The surface this nanobody covers on YjbR, a protein from Actinomycetes, is built mostly from helices, with a little strand and some loop at the edges. It is rich in aspartate and glutamate, with a patch of hydrophobic side chains among them.

Target sequence: MPDRPDVPPALVERLRGLLRFPECHEEDAWTGVRWRVRKATVAHVFGGEDQLFRVTFRAEPQEVRAFEHLGHPYFRAGWGVDAVGVVLDGGTDWDEMAELLTDSYCIQAPRQLADAVDRPEPAG

Starting nanobody: QVQLVESGGGLVQAEGSLRLSCLVSGDFSGTDMLGWYRQAPGKQREFVARILSRSKKLYADSVRGRFTISKDNSKKTLYLQMGSLQPEDTAVYYCRLRDGRIYWGQGTQVTVSS

A model of the two together, with the target as the first chain:
């Protein structure tokens, strides 16, 4: 029995759709799949020993403690004060996920690239 | 363009209550990344509360249990109900929206006297 399940292609495809940002590249990681802009990680999806999948991403340091307080499905990821994870399940709010991943990209990307994503859409 | 206008600040005695409002106007994508931040004199702007999704909300440790964030989509208004106010809550409170860009309001002053 594998310790951690491989990420299903359908899940990767869903995340790929939410991560269509300038110069944002999908690549295989040590476990699972990650998306990077230049050398900075925007998102990483991988399987856990509980057989559930999770996505980790960057968040503003001031918000990380608040995510941690909410508890499941959120958790603090990685070292430091700027990474959060979500355990995925049937109750996952994918509109929320899209916003969180956009925030992560804007934190990680150079200003010029983030400005292309952060700009409001023109009227009409 | 998006505009954010805060209101509802003022002077209140400790243990008092205030309700802040943030009216969102203009053309935005409907992404729901609305939140409240505050800045006391001489300090960095700090996170207060944010709506994550339909029923999920984030709060800073210092306000949890005392403040409630909510929104009314039909009025395009974000609220912060502040209770059990203390002098340490004195600050300019800002509404923030991320919708392609980060938008800030002009801020509304909250002063809590002892």
């Amino acid at each position: 029995m594998p310790d951690r399940p491989d990420v299903p292609p359908a899940l990767v495809e869903r995340l790929r759709g939410l991560l269509r940002f300038p110069e944002c590249h999908e690549e295989d990681a040590w476990t699972g799949v990650r998306w990077r802009v230049r050398k900075a990680t925007v998102a990483h999806v991988f399987g856990g020993e509980d057989q559930l999948f999770r996505v980790t991403f960057r968040a503003e340091p001031q918000e990380v403690r608040a995510f941690e307080h909410l508890g499941h499905p959120y958790f603090r990821a990685g070292w430091g004060v700027d990474a959060v994870g979500v355990v995925l399940d049937g109750g996952t709010d994918w509109d929320e996920m899209a916003e969180l991943l956009t925030d992560s990209y804007c934190i990680q990307a150079p200003r010029q690239l983030a400005d292309a994503v952060d700009r409001p859409e023109p009227a009409g | 363009q998006v505009q954010l206008v805060e209101s509802g600040g003022g002077l209140v005695q400790a243990e008092g209550s205030l309700r802040l409002s943030c009216l969102v106007s203009g053309d935005f994508s409907g992404t729901d990344m609305l939140g409240w931040y505050r800045q006391a004199p001489g300090k960095q702007r700090e996170f207060v509360a944010r709506i994550l999704s339909r029923s999920k909300k984030l709060y800073a440790d210092s306000v949890r249990g005392r403040f409630t964030i909510s929104k009314d989509n039909s009025k395009k208004t974000l609220y912060l109900q502040m209770g059990s106010l203390q002098p340490e809550d004195t600050a300019v409170y800002y509404c923030r929206l991320r919708d392609g860009r980060i938008y800030w309001g002009q801020g509304t002053q909250v002063t809590v006297s002892s």

Numbering runs sequentially along each chain, without an antibody scheme. Every structure and binding effect here is a computed estimate that only experiments could confirm. Each mutant is made from the best design so far, the incumbent, and compared with it. Changes are always in the binder.

What is p.Asp32Gly + p.Leu58Val likely to do to binding?

Result: Diminish it greatly, the prediction says. In the incumbent, Asp32 in CDR1 only grazes target Glu99, while Leu58 in CDR2 rests on the target's helical Ala66, Phe67 and Leu70. The mutant has no reliable pose. Valine may be too short for that hydrophobic patch, though the glycine could contribute too.

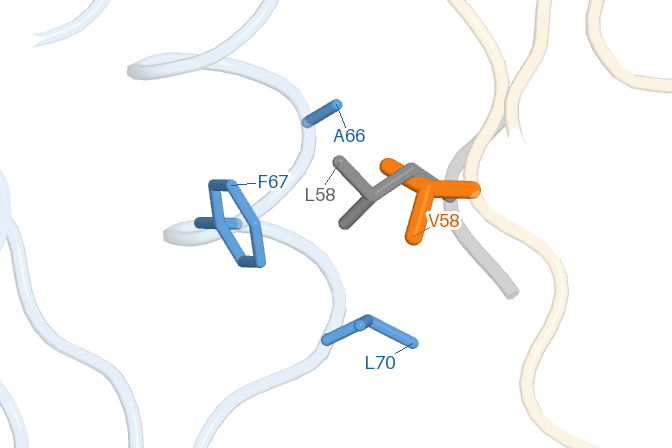
p.Leu58Val beside target Ala66, Phe67 and Leu70, with the old side chain gray, the new one orange and target residues blue. Throughout, dashed lines are the polar contacts of just the one model drawn; the text follows the consensus of the predictions, so the two can differ.

Is p.Arg54His + p.Leu58Tyr predicted to strengthen or weaken binding?

Result: To weaken it severely. Arg54 in CDR2 forms a salt bridge with target Asp93, which a shorter, mostly neutral histidine is unlikely to keep. Tyrosine meanwhile brings a bulky ring to the hydrophobic patch. No convincing complex emerges, and either change could be responsible.

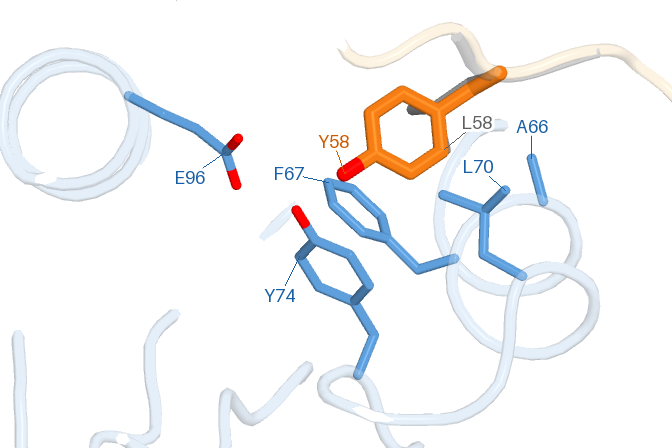
p.Leu58Tyr laid onto the incumbent's pose, with target Ala66, Phe67, Leu70, Tyr74 and Glu96.

Does p.Leu52Ser + p.Arg101Ser gain or lose affinity compared with the incumbent?

Result: It is predicted to lose a great deal. Leu52 in CDR2 lies against target Phe67 and Tyr74, whereas Arg101 in CDR3 has no lasting contact. The mutant cannot be placed with confidence, and trading a hydrophobic contact for a small polar serine at 52 seems the likelier cause.

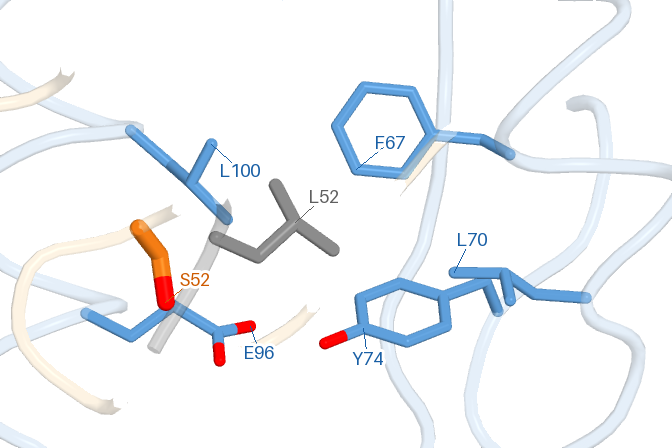
p.Leu52Ser laid onto the incumbent's pose, with target Phe67, Leu70, Tyr74, Glu96 and Leu100.

What should p.Leu52Gly + p.Gly100Ala do to binding?

Result: Sharply diminish it, as modelled. Glycine leaves no side chain at 52 to meet the target's aromatic rings, and again there is no dependable pose. Gly100 in CDR3 only skims target Ala114 and Val117 through Arg119, but a methyl group there could also disturb the loop.

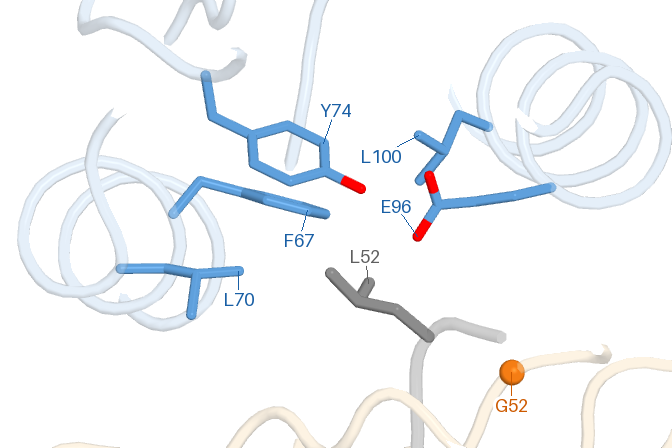
p.Leu52Gly with target Phe67, Leu70, Tyr74, Glu96 and Leu100.

Is p.Asp32Glu expected to strengthen or weaken binding?

Result: Neither; predicted binding stays about the same. The aspartate hardly reaches target Glu99, and the longer glutamate puts its negative charge close to it. Any repulsion appears cheap at this marginal position. The starting design remains the incumbent.

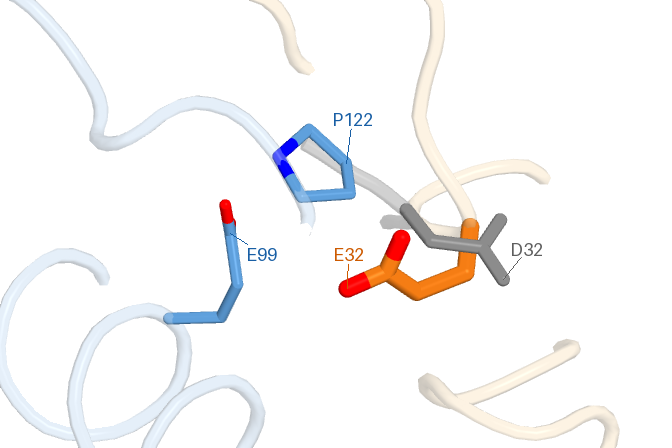
p.Asp32Glu with target Glu99 and Pro122.

Does p.Arg96His + p.Gly100Asn gain or lose affinity?

Result: It loses predicted affinity. Arg96 in CDR3 has a salt bridge to target Glu60, and histidine replaces it with no steady contact. Asn100, like the glycine, merely brushes the region around target Val117. The missing charge pair is a plausible cause, but the asparagine may share the cost.

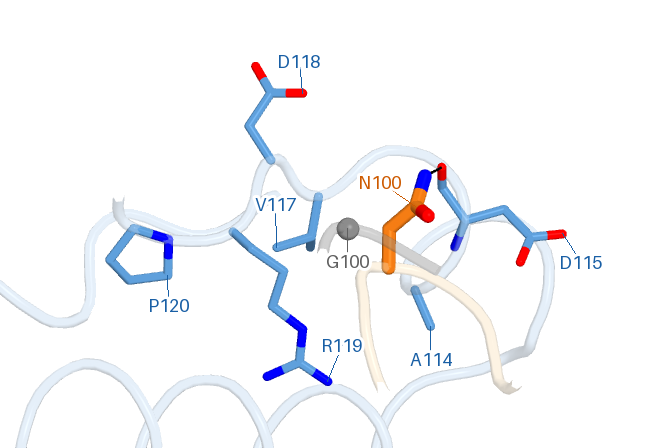
p.Gly100Asn with target Ala114, Asp115, Val117, Asp118, Arg119 and Pro120.

What is p.Leu58Asp + p.Arg96Lys likely to do to binding?

Result: Diminish it heavily, by prediction, leaving no credible pose. Lysine preserves the positive charge that pairs with target Glu60. Aspartate is the harsher substitution, placing a charge against Ala66, Phe67 and Leu70, so suspicion falls mainly on position 58.

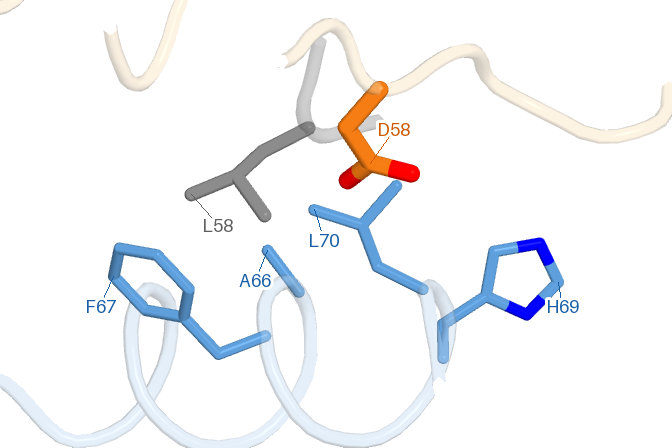
p.Leu58Asp with target Ala66, Phe67, His69 and Leu70.

Is p.Gly100Asp predicted to strengthen or weaken binding?

Result: To weaken it. The aspartate loses even glycine's light contacts. Elsewhere, binder Glu46 gains a hydrogen bond to target Gln62, but binder Lys56 stops packing on Tyr74 and binder Arg64 loses its hydrogen bond to His69. Since neither asparagine nor alanine has appeared in a better mutant, CDR3 may need glycine's flexibility here.

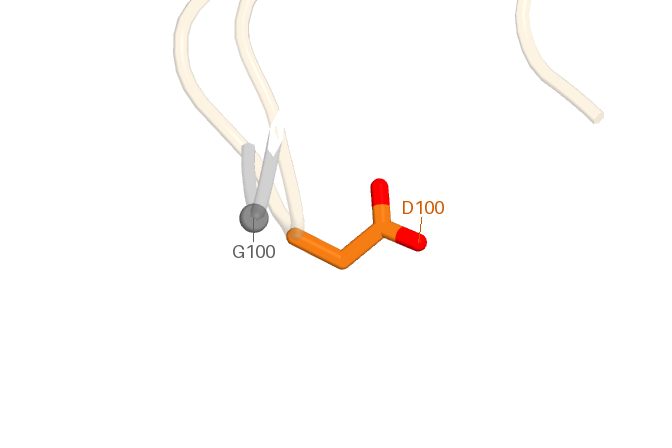
p.Gly100Asp, with the old binder laid onto the new pose and no target residue near enough to draw.

Does p.Arg54Val + p.Leu58Val gain or lose affinity?

Result: The computed loss is large, and the pose is unresolved. Valine at 54 cannot form the salt bridge to target Asp93, and valine at 58 offers less reach toward the hydrophobic patch. Both mutants carrying Val58 fare badly, which implicates it without isolating it.

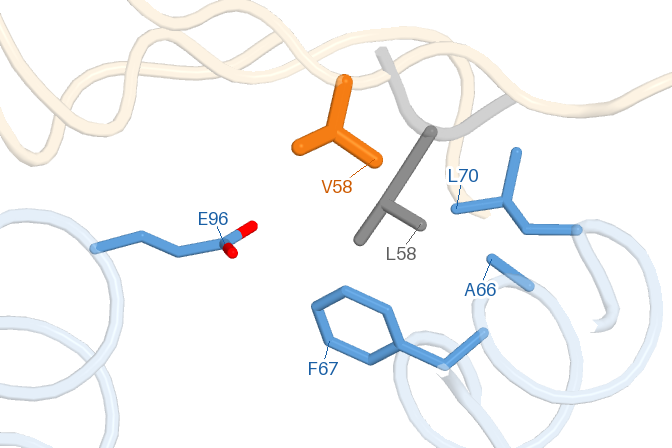
p.Leu58Val with target Ala66, Phe67, Leu70 and Glu96.

What would p.Leu58Trp do to binding?

Result: Greatly diminish it, in the model. This change alone is enough to leave the binder without a trustworthy pose. Tryptophan is hydrophobic, but probably too large for the space leucine fills against target Ala66, Phe67 and Leu70.

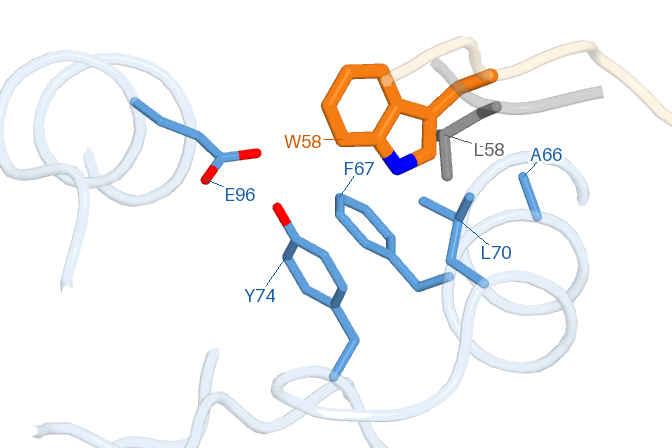
p.Leu58Trp with target Ala66, Phe67, Leu70, Tyr74 and Glu96.

Is p.Asp32Lys + p.Arg98Tyr predicted to strengthen or weaken binding?

Result: To strengthen it greatly, and both changes enter the new incumbent. Arg98 in CDR3 had salt bridges to target Glu60 and Asp103. Tyr98 instead lies along the helix at Ala98, Glu99 and Thr102, hydrogen bonding to the threonine. Lys32 makes no steady contact, though its charge may suit the acidic surface.

The pose also shifts. Binder Arg50 adds a salt bridge to target Glu99, Ser53 hydrogen bonds to target Asp93, and Glu46 to target Gln62. Binder Arg64 loses its hydrogen bond to His69, and Arg96 leaves Glu60, now pairing with Glu99 and Asp103. Tyrosine has the more visible role, but the credit belongs to the pair.

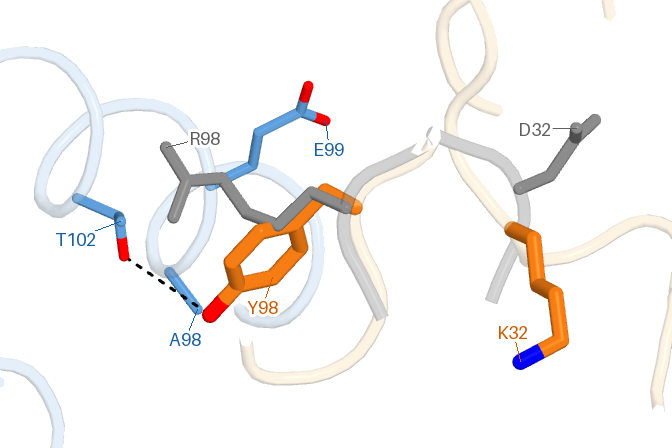
p.Arg98Tyr and p.Asp32Lys, with the old binder laid onto the new pose, beside target Ala98, Glu99 and Thr102.

Does p.Leu58Ile + p.Arg101His gain or lose affinity against this incumbent?

Result: Neither; predicted affinity is conserved, and the incumbent stays. Isoleucine, the same size as leucine, keeps the contacts with target Ala66, Phe67 and Leu70. In the shifted pose, Arg101 touches target Val117 and forms a salt bridge with Glu121. Histidine gives up that bridge but packs on Val117 and Arg119 and hydrogen bonds to the Ala116 backbone. Binder Ile102 also gains a backbone hydrogen bond with Arg119, so losses and gains may balance.

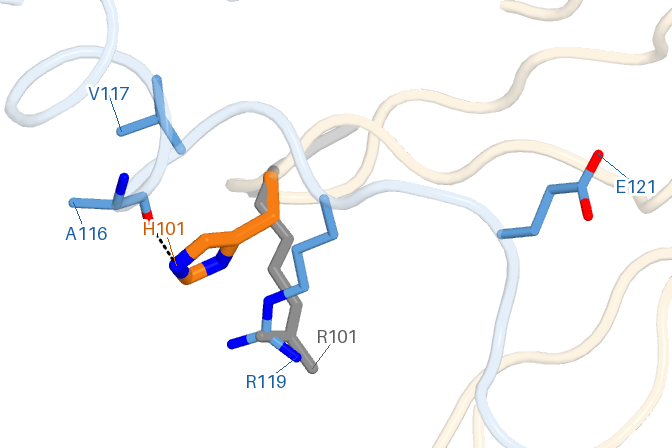
p.Arg101His with target Ala116, Val117, Arg119 and Glu121.

What is p.Met33Tyr + p.Arg101Ala likely to do to binding?

Result: Next to nothing, by prediction, so neither is kept. Met33 in CDR1 sits against target Glu96 and Glu99. Tyrosine extends that contact to Asp95 and hydrogen bonds to the Glu96 backbone. Ala101 loses the Glu121 bridge but nestles against Val117 and Arg119, while binder Ile102 and Tyr103 also engage Arg119. A busier interface need not be a better one.

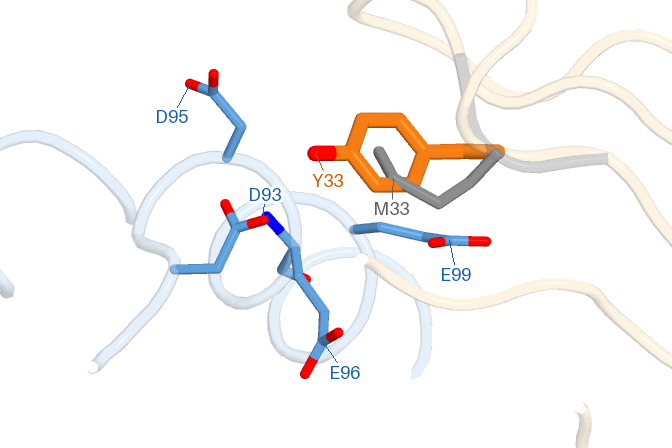
p.Met33Tyr with target Asp93, Asp95, Glu96 and Glu99.

Is p.Arg50Asn + p.Tyr59Gly expected to strengthen or weaken binding?

Result: To weaken it drastically. Arg50 in CDR2 forms salt bridges with target Glu63, Glu99 and Asp103, linking two helices. Short, neutral asparagine only grazes Glu99. Position 59 scarcely touches target Ala66 before or after, so the lost bridges are the likely explanation, although glycine could also loosen the binder's fold.

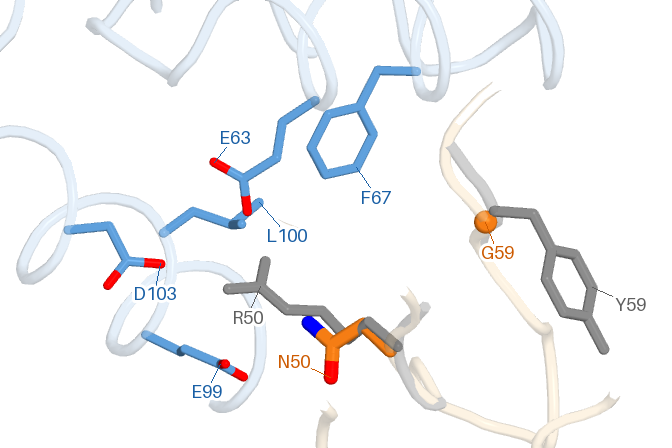
p.Arg50Asn and p.Tyr59Gly with target Glu63, Phe67, Glu99, Leu100 and Asp103.

Does p.Arg50Tyr + p.Arg96Tyr gain or lose affinity?

Result: It is predicted to lose heavily, with no reliable pose. Both arginines pair with target Glu99 and Asp103, and Arg50 with Glu63 as well. Neutral rings would presumably leave this acidic cluster without countercharges. The tyrosine that fits at 98 is evidently no general recipe.

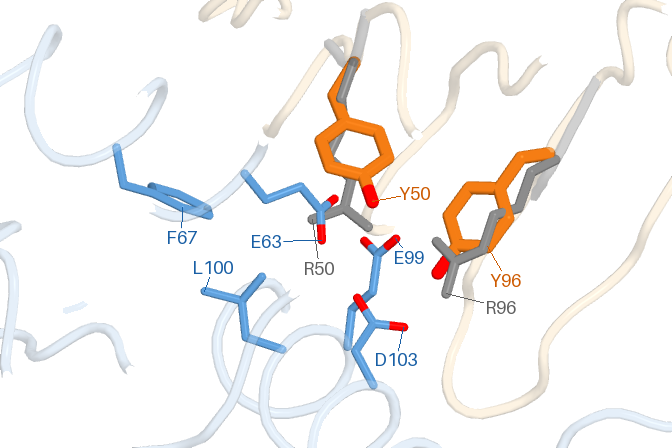
p.Arg50Tyr and p.Arg96Tyr laid onto the incumbent's pose, with target Glu63, Phe67, Glu99, Leu100 and Asp103.

What should p.Arg50His + p.Leu58Gly do to binding?

Result: Diminish it steeply, as computed. His50 hydrogen bonds to target Glu63 and touches Phe67, but the salt bridges are gone. Gly58 barely reaches Ala66 and abandons Phe67 and Leu70. A new contact between binder Arg54 and target Gly91 appears to be little compensation for weakening both the charged and the hydrophobic contacts.

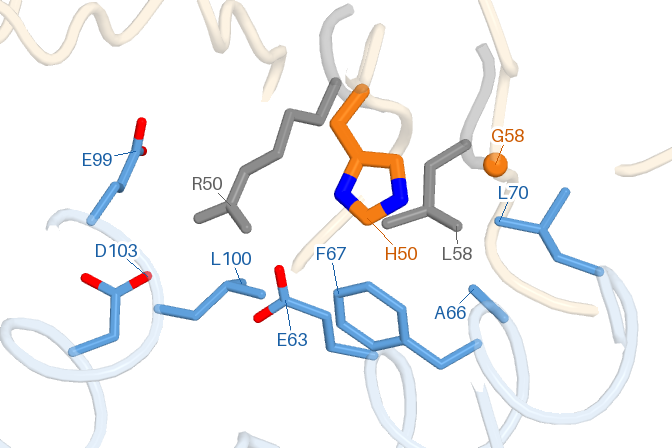
p.Arg50His and p.Leu58Gly with target Glu63, Ala66, Phe67, Leu70, Glu99, Leu100 and Asp103.

Is p.Met33Gly + p.Lys57Ile predicted to strengthen or weaken binding?

Result: To strengthen it, and this pair is carried into the new incumbent. Glycine gives up methionine's packing on target Glu96 and Glu99, keeping only a faint touch on Glu99. Ile57 in CDR2, like the lysine before it, hardly meets target Leu70. The contacts do not explain the gain or show which change supplies it.

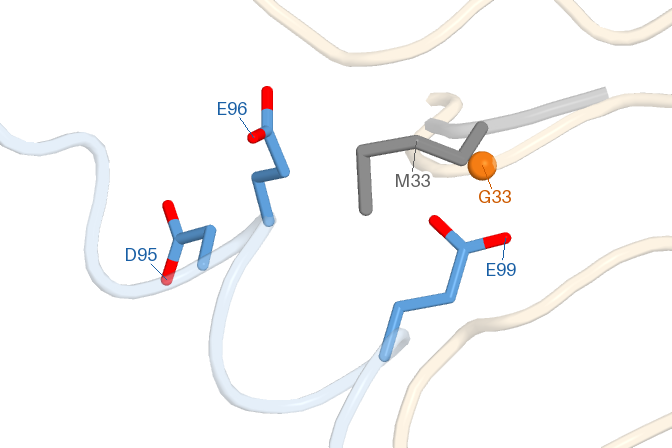
p.Met33Gly with target Asp95, Glu96 and Glu99.

Does p.Gly33Ser + p.Leu58Ile gain or lose affinity?

Result: Neither; modelled affinity holds steady, and the incumbent stands. Ser33 adds a hydrogen bond to target Glu99, and Ile58 again preserves leucine's packing. Binder Lys56 picks up target Leu70, and Tyr98 regains a hydrogen bond to target Thr102. These additions bring no clear benefit, perhaps because the polar groups are just as well served by water.

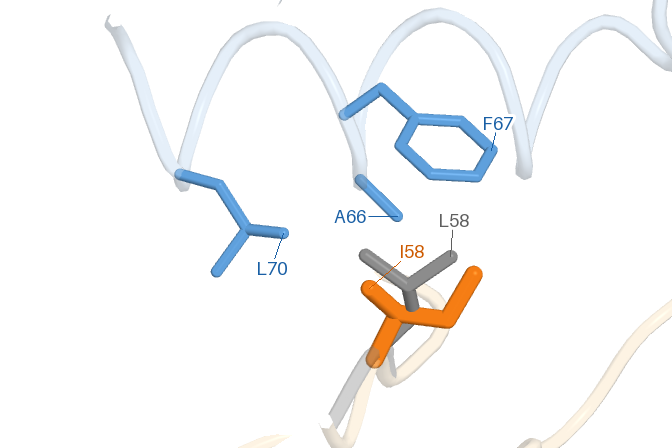
p.Leu58Ile with target Ala66, Phe67 and Leu70.

What is p.Arg54Ser likely to do to binding?

Result: Enhance it, the prediction says, and the change is kept. In the incumbent, Arg54 only leans on target Asp93, without its original salt bridge. Serine retains that contact and also touches and hydrogen bonds to Glu96. Neighbouring binder Ser53 gains hydrogen bonds with the Asp95 backbone and with Glu99, while binder Arg96 loses its bridge to Glu99 and Tyr98 its contact with Ala98. The small side chain may let CDR2 settle closer to the helix. Histidine and valine were tried here only alongside changes at 58, so they say little about this position.

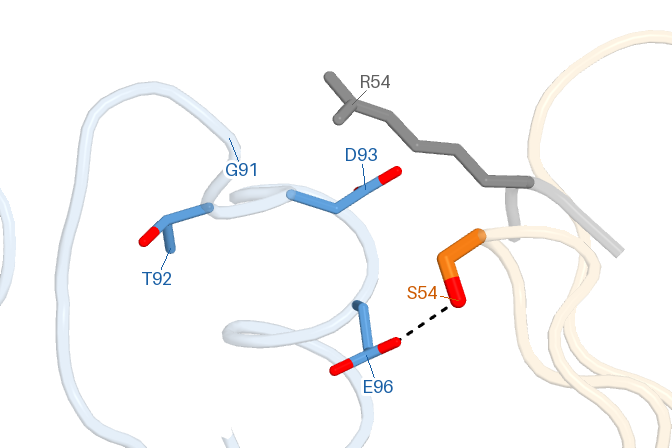
p.Arg54Ser with target Gly91, Thr92, Asp93 and Glu96.

The best design overall is therefore p.Asp32Lys + p.Met33Gly + p.Arg54Ser + p.Lys57Ile + p.Arg98Tyr. It has a confidently modelled interface and is predicted to bind far better than the start.

Final nanobody: QVQLVESGGGLVQAEGSLRLSCLVSGDFSGTKGLGWYRQAPGKQREFVARILSSSKILYADSVRGRFTISKDNSKKTLYLQMGSLQPEDTAVYYCRLYDGRIYWGQGTQVTVSS

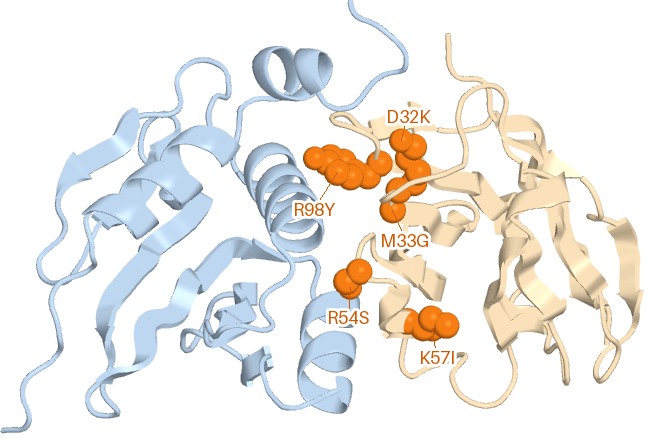
The whole final complex, with the target pale blue, the binder pale orange and side chains that differ from the start as orange spheres.

What does YjbR want from a binder? The predictions favor positive charge aimed at its acidic cluster, with binder Arg50 reaching Glu63, Glu99 and Asp103, and Arg96 supporting it at Asp103. They favor medium-sized aliphatic side chains on the hydrophobic patch: leucine at 52 against Phe67, and leucine or isoleucine at 58 against Ala66, Phe67 and Leu70. Along the helix running from target Asp95 to Thr102, they favor small hydroxyl-bearing residues at 53 and 54 and tyrosine at 98, the last tested only together with Lys32. Glycine at 33 and isoleucine at 57 likewise come as a pair.

Binder positions 33 and 101 appear to accept varied side chains. The predictions count against a bulky ring at 58 and aspartate in place of Gly100. From paired changes, they also disfavor shrinking either leucine, putting an acid at 58, or removing the positive charge at 50 or 96.